# Shaping a nanobody against Corynebacterium heme oxygenase

The surface this nanobody covers is built from helices and mixes acidic, basic and hydrophobic side chains. It belongs to a Corynebacterium heme oxygenase, an enzyme that breaks heme down to biliverdin. All structures and binding effects described here are inferred by computation, and none has been observed experimentally.

Target sequence: MSAPIVERPTTPLSQLLREGTMAAHQDAEESDFMAQLLDGHLNTRAAHLLTGQLGFVYEALEDAMRAVADSPAVATIYDPNLERVPALRSDLENMLGAEWESHVTMLPATARYVARLRGLAEQGDALRLIAHHYVRYLGDISGGQVIRKRLHGLYGISMDHLLFYDFAAIGKIPPYRTNYRKSLDALPLDHASQQVLVEEAKKAFAFNSAVFAELQASISTK

Starting nanobody: EVQLLESGGGLVQPGGSLRLSCAASGRTFSIIRMAWFRQAPGKERELVSEIYMRGGANYADSVKGRFTISRDNSKNTLYLQMNSLKPEDTAVYYCNAAGAFNPDGPDYWGQGTLVTVSS

Numbering runs sequentially along each chain, without an antibody numbering scheme. At the start, the binder's CDR1 loop lies against target Met22, His25, Glu29 and Glu30. CDR2 meets target Asp32, Ala35, Leu38 and Asp39, while CDR3 stretches from target His25 toward Tyr134 and Arg177. Each trial makes substitutions in the working design, the best so far, and is compared with it.

## The loops around target His25, Glu29 and Glu30

Trial 1 changes Met53 to Tyr in CDR2, and the result is a large predicted loss. The methionine packs against target Glu30, but the variant cannot be placed on the target with confidence. A rigid aromatic ring may fit poorly where a flexible chain lies comfortably. Met53 stays.

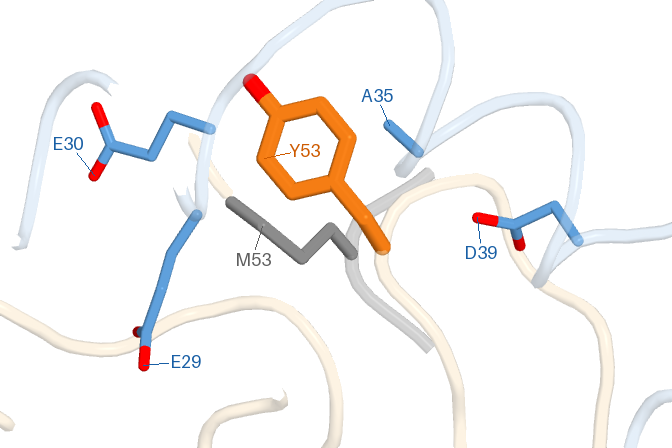
Met53 to Tyr beside target Glu29, Glu30, Ala35 and Asp39, with the old side chain gray, the new one orange and target residues blue, as in all close-ups. These views use one predicted model apiece and draw its polar contacts as dashes; the text follows the consensus of the predictions, so the two can differ.

Trial 2 pairs Ala100 to Ile with Asn102 to Asp in CDR3, for a predicted gain. Ile100 keeps the alanine's backbone hydrogen bond to target Glu29 and adds packing against Glu29, Leu38 and Ile147. Asp102 still rests on target His25 and keeps a backbone hydrogen bond to Ser142, but loses the one to His25. Binder Asp104 also gains a hydrogen bond to target Tyr134. Better filling of a hydrophobic patch is a plausible cause, though the substitutions are not tested separately. Both carry forward.

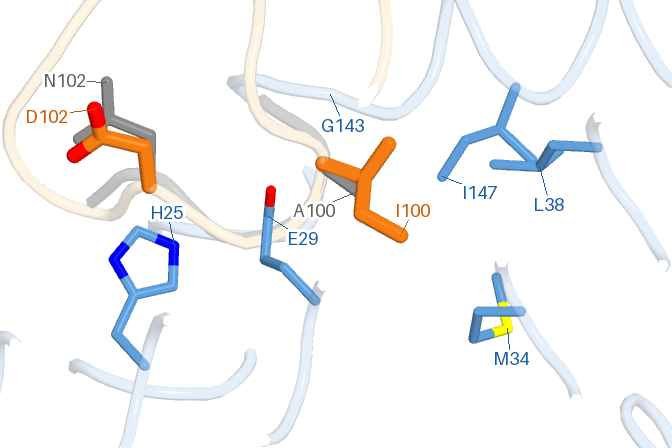
Ala100 to Ile and Asn102 to Asp, with target His25, Glu29, Met34, Leu38, Gly143 and Ile147.

In trial 3, Ile32 to Ala in CDR1 and Gly99 to Ser in CDR3 bring a large predicted gain. Where Ile32 packs on target Leu38, Ala32 lies against target Glu29 and forms a backbone hydrogen bond with it. Gly99 only grazes Glu29, whereas Ser99 hydrogen-bonds to both it and target His25. Binder Met53 also reaches Glu29, although Phe101 loses a backbone hydrogen bond to His25. Together, the small side chains seem to let the loops close around the glutamate. Both join the working design.

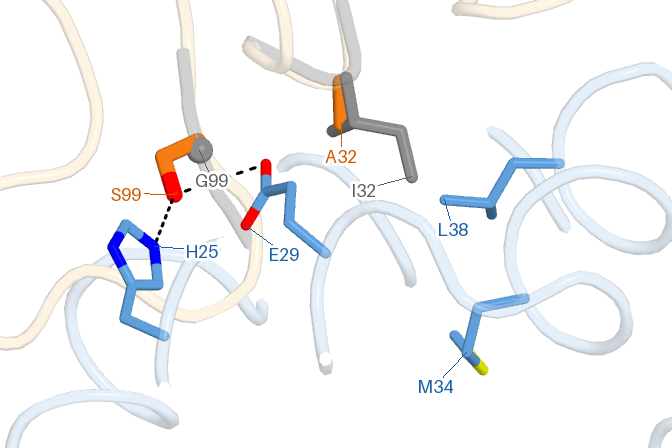
Gly99 to Ser and Ile32 to Ala, with target His25, Glu29, Met34 and Leu38.

## CDR3 and its flanks

Trial 4, Pro106 to Gly, yields a predicted gain. The proline by now only brushes target Ser142 and Arg177, and the glycine makes no lasting contact. Elsewhere, binder Met53 gains a backbone hydrogen bond to target Asp39, and Asp104 loses one to target Arg181. These contacts offer no clear explanation, though a more flexible loop might settle more easily. Gly106 is kept.

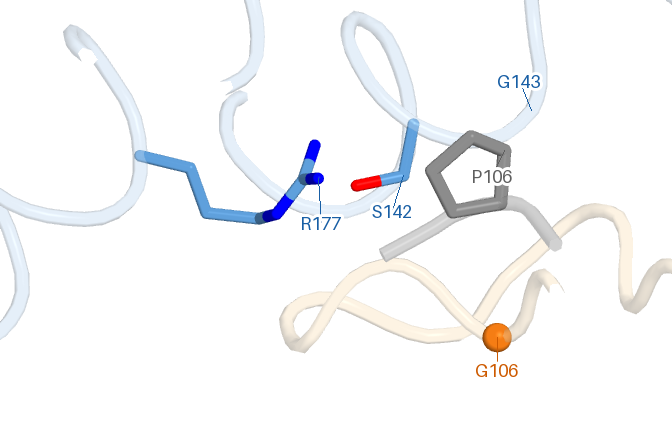
Pro106 to Gly, with target Ser142, Gly143 and Arg177.

Trial 5 combines Ile100 to Glu with Tyr108 to Ile and produces a large predicted loss. In the working design, Ile100 sits among target Met34, Leu38, Val146 and Ile147, while Tyr108 has no stable contact with the target. No reliable binding arrangement emerges for the variant. Burying a carboxylate among hydrophobic groups, near target Glu29, is probably costly, but Tyr108 could also matter by supporting the loop. Neither substitution is retained.

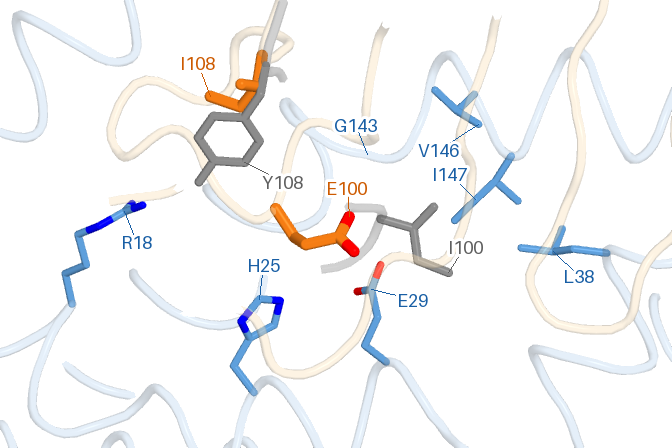
Ile100 to Glu and Tyr108 to Ile, laid onto the working design's pose, with target Arg18, His25, Glu29, Leu38, Gly143, Val146 and Ile147.

## CDR1 and its neighbors at target Glu29

A predicted loss follows Phe29 to Ile and Ala32 to Leu in trial 6. Binder Phe29 lightly touches target Gln26, a contact the isoleucine does not sustain. Leu32 only skims target Glu29, giving up the alanine's packing and backbone hydrogen bond. CDR1 appears to shift: Ile31 moves onto target Gln26, Glu29 and Glu30, while Ser30 leaves target Glu30 and Arg27 leaves target Met22. The working design stands.

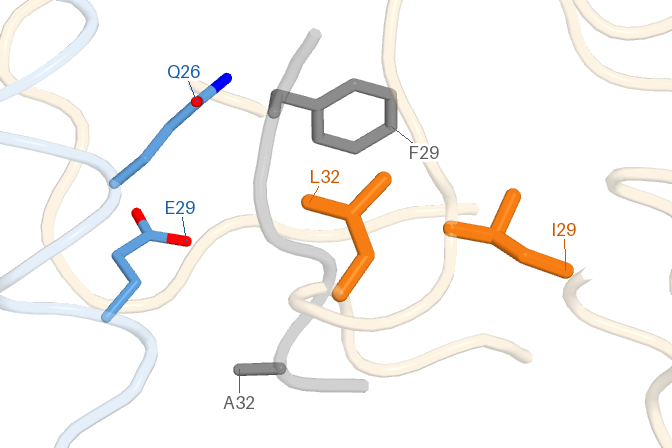
Ala32 to Leu and Phe29 to Ile, with target Gln26 and Glu29.

Trial 7 tests Ser99 to Phe alone, and it too gives a predicted loss. The serine at this stage makes only light contact with target His25, Glu29 and Gly143, and the phenylalanine just grazes Glu29. The larger changes are in CDR1, where Ile31 again moves onto the target, Ser30 loses its hold on target Glu30, and Ala32 loses its backbone hydrogen bond to Glu29. The ring probably displaces the neighboring loop, so Ser99 remains.

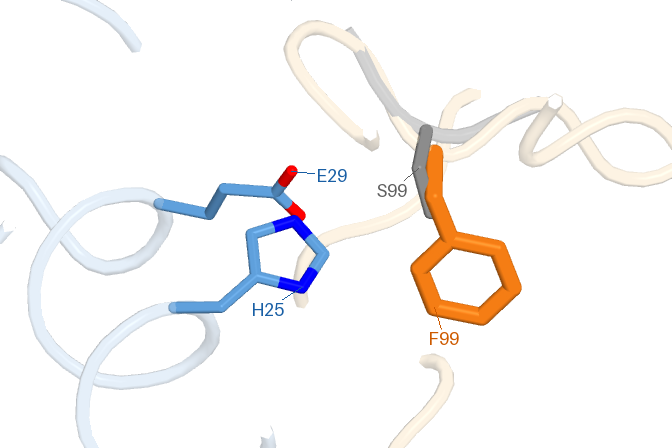
Ser99 to Phe, with target His25 and Glu29.

Trial 8 makes Ala32 to His and Tyr52 to Phe, ending in a predicted loss. His32 keeps none of the alanine's contacts with target Glu29. In CDR2, Phe52 preserves the tyrosine's packing on target Leu38, Val146 and Arg150, but without the hydroxyl it no longer reaches Asp39. Binder Ile31 moves in once more, as Ser30 and Met53 lose packing. Either substitution may contribute, and both are dropped. Still, Ile, Leu and His at position 32 all miss the bond that alanine makes, suggesting a tight space.

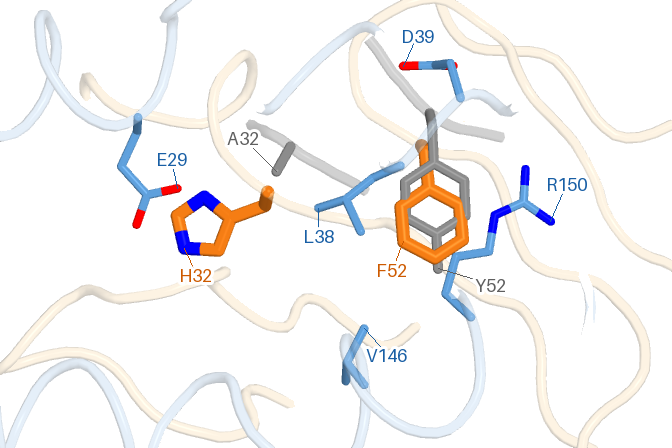
Tyr52 to Phe and Ala32 to His, with target Glu29, Leu38, Asp39, Val146 and Arg150.

## The hydrophobic patch and target Arg18

With Ile100 to Lys and Asp104 to Phe, trial 9 suffers a large predicted loss. The variant has no dependable placement on the target. Lysine puts a charge where isoleucine meets hydrophobic residues, and phenylalanine removes the negative charge beside target Arg18. Both charges have now fared badly at position 100, which fits a need for a nonpolar side chain, although each comes with a second substitution. The working design is unchanged.

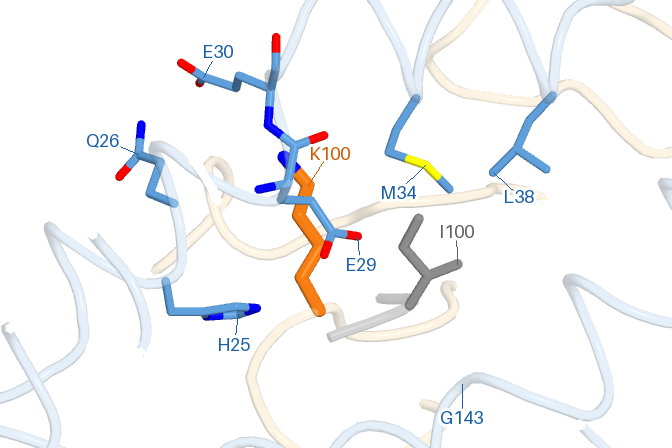
Ile100 to Lys, laid onto the working design's pose, with target His25, Gln26, Glu29, Glu30, Met34, Leu38 and Gly143.

Trial 10 introduces Met53 to Glu and Asp104 to Trp, and the pair gives a predicted loss. Met53 packs on target Glu29 and Ala35 and makes a backbone hydrogen bond to Asp39. Glu53 loses all of this and sits near the like charge of target Glu30, while binder Ser30 loses its hydrogen bond there. Asp104 rests only on target Arg18, whereas Trp104 spreads over Ser14, Gln15, Arg18 and Arg181, with hydrogen bonds to Ser14 and Arg177. Repulsion at position 53 may outweigh this broader contact. Neither substitution carries forward.

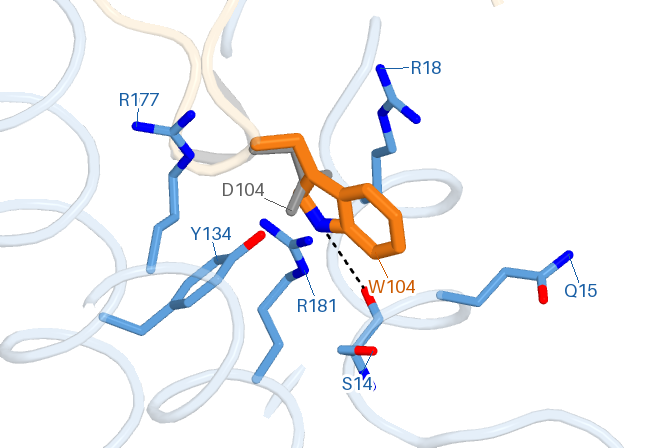
Asp104 to Trp, with target Ser14, Gln15, Arg18, Tyr134, Arg177 and Arg181.

## The acidic stretch and target His25

In trial 11, Ser30 to Tyr and Arg54 to Ile lead to a predicted loss. Tyr30 packs on target Glu29 and Glu30 but lacks the serine's hydrogen bond to Glu30. Ile54 keeps the backbone hydrogen bond to target Asp39 and packs on Ala35, Gln36, Asp39 and His41, yet cannot replace the arginine's salt bridge with Asp32. Binder Ala32 and Met53 also stop packing on Glu29. Trading polar bonds for packing seems unsuited to this acidic surface, and both are set aside.

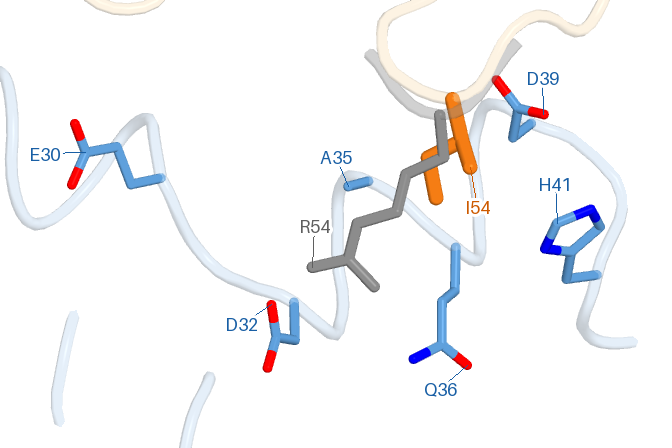
Arg54 to Ile, with target Glu30, Asp32, Ala35, Gln36, Asp39 and His41.

Ser30 to Thr, alone in trial 12, delivers a predicted gain. Threonine keeps the serine's hydrogen bond and packing with target Glu30 and adds a backbone hydrogen bond to it. In CDR3, Ile100 gains a backbone hydrogen bond to target His25 but leaves Leu38, and Phe101 loses its backbone bond to target Glu29. The extra methyl group may steady CDR1 while preserving the hydroxyl. Thr30 enters the working design.

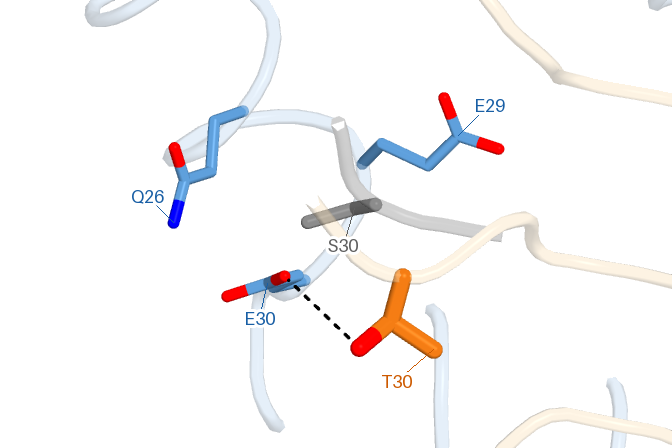
Ser30 to Thr, with target Gln26, Glu29 and Glu30.

Trial 13, Thr30 to Asp with Phe101 to Thr, returns a predicted loss. Asp30 keeps the packing and backbone bond with target Glu30, but replaces the side-chain hydrogen bond with a meeting of like charges. Phe101 packs on target Ala28, Glu29, Met34 and Phe212. Thr101 retains Ala28 and hydrogen-bonds to His25 and Glu29, but leaves Met34 and Phe212. Repulsion and lost hydrophobic packing could each contribute, and neither substitution is kept.

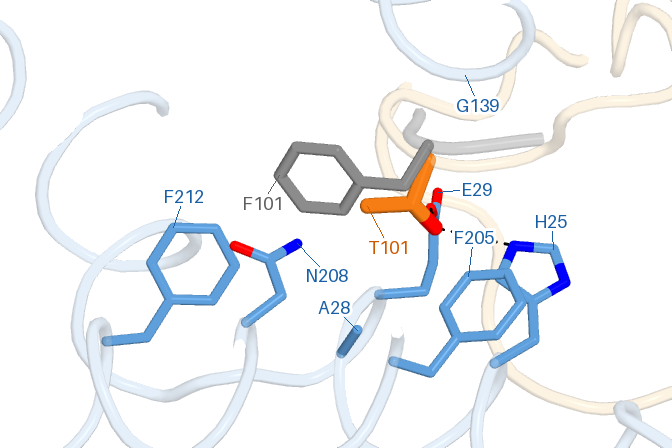
Phe101 to Thr, with target His25, Ala28, Glu29, Gly139, Phe205, Asn208 and Phe212.

Trial 14 couples Tyr52 to Asn with Asp102 to Tyr, at a large predicted loss. Tyr52 packs on target Leu38, Asp39 and Arg150, and Asp102 on target His25, but the variant's position on the target is uncertain. Losing one ring may leave a gap, and adding the other may crowd His25. Both are discarded.

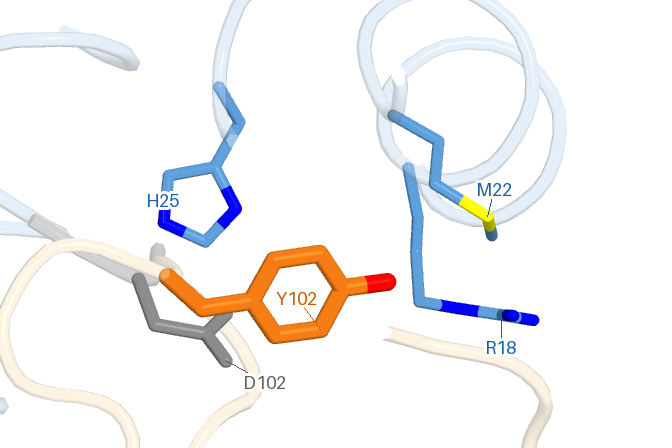
Asp102 to Tyr, with target Arg18, Met22 and His25.

## The interface as a whole

The best design overall comes from trial 12 and carries Ser30 to Thr, Ile32 to Ala, Gly99 to Ser, Ala100 to Ile, Asn102 to Asp and Pro106 to Gly. It shows a large predicted gain over the start, and its interface is modelled with confidence.

Final nanobody: EVQLLESGGGLVQPGGSLRLSCAASGRTFTIARMAWFRQAPGKERELVSEIYMRGGANYADSVKGRFTISRDNSKNTLYLQMNSLKPEDTAVYYCNAASIFDPDGGDYWGQGTLVTVSS

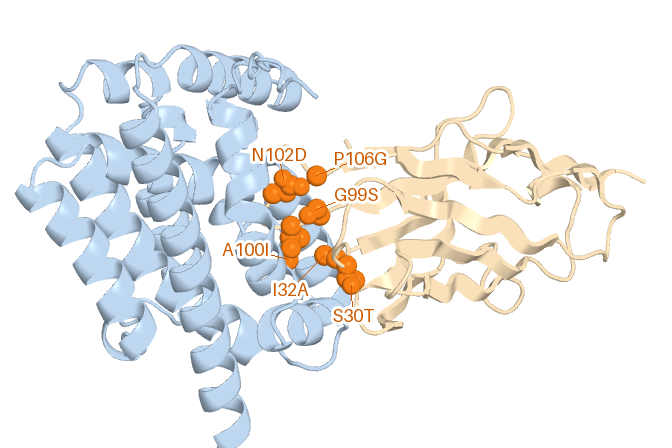
The final complex, with the target pale blue, the binder pale orange and side chains that differ from the start as orange spheres.

The predictions favor small binder residues around target Glu29 and Glu30: a compact hydroxyl side chain at position 30, alanine at 32 and serine at 99. They favor hydrophobic residues next to these, with binder Ile100 against target Ile147 and Phe101 against target Met34 and Phe212. In CDR2, the preferred arrangement has Tyr52 on target Leu38 and Arg150, a flexible Met53, and Arg54 paired with target Asp32, while the loop's backbone hydrogen-bonds to target Asp39. Further along CDR3, Asp102 rests on target His25, Pro103 packs on target Tyr134, Leu138 and Phe205, and Asp104 pairs with target Arg18. Glycine is preferred to proline at 106.

The predictions argue against bulk at binder positions 32 and 99, tyrosine at 53, charge at 100, and acidic side chains at 30 or 53 facing target Glu30. Only the preferences at 30, 53, 99 and 106 have support from single substitutions, so the rest are more tentative.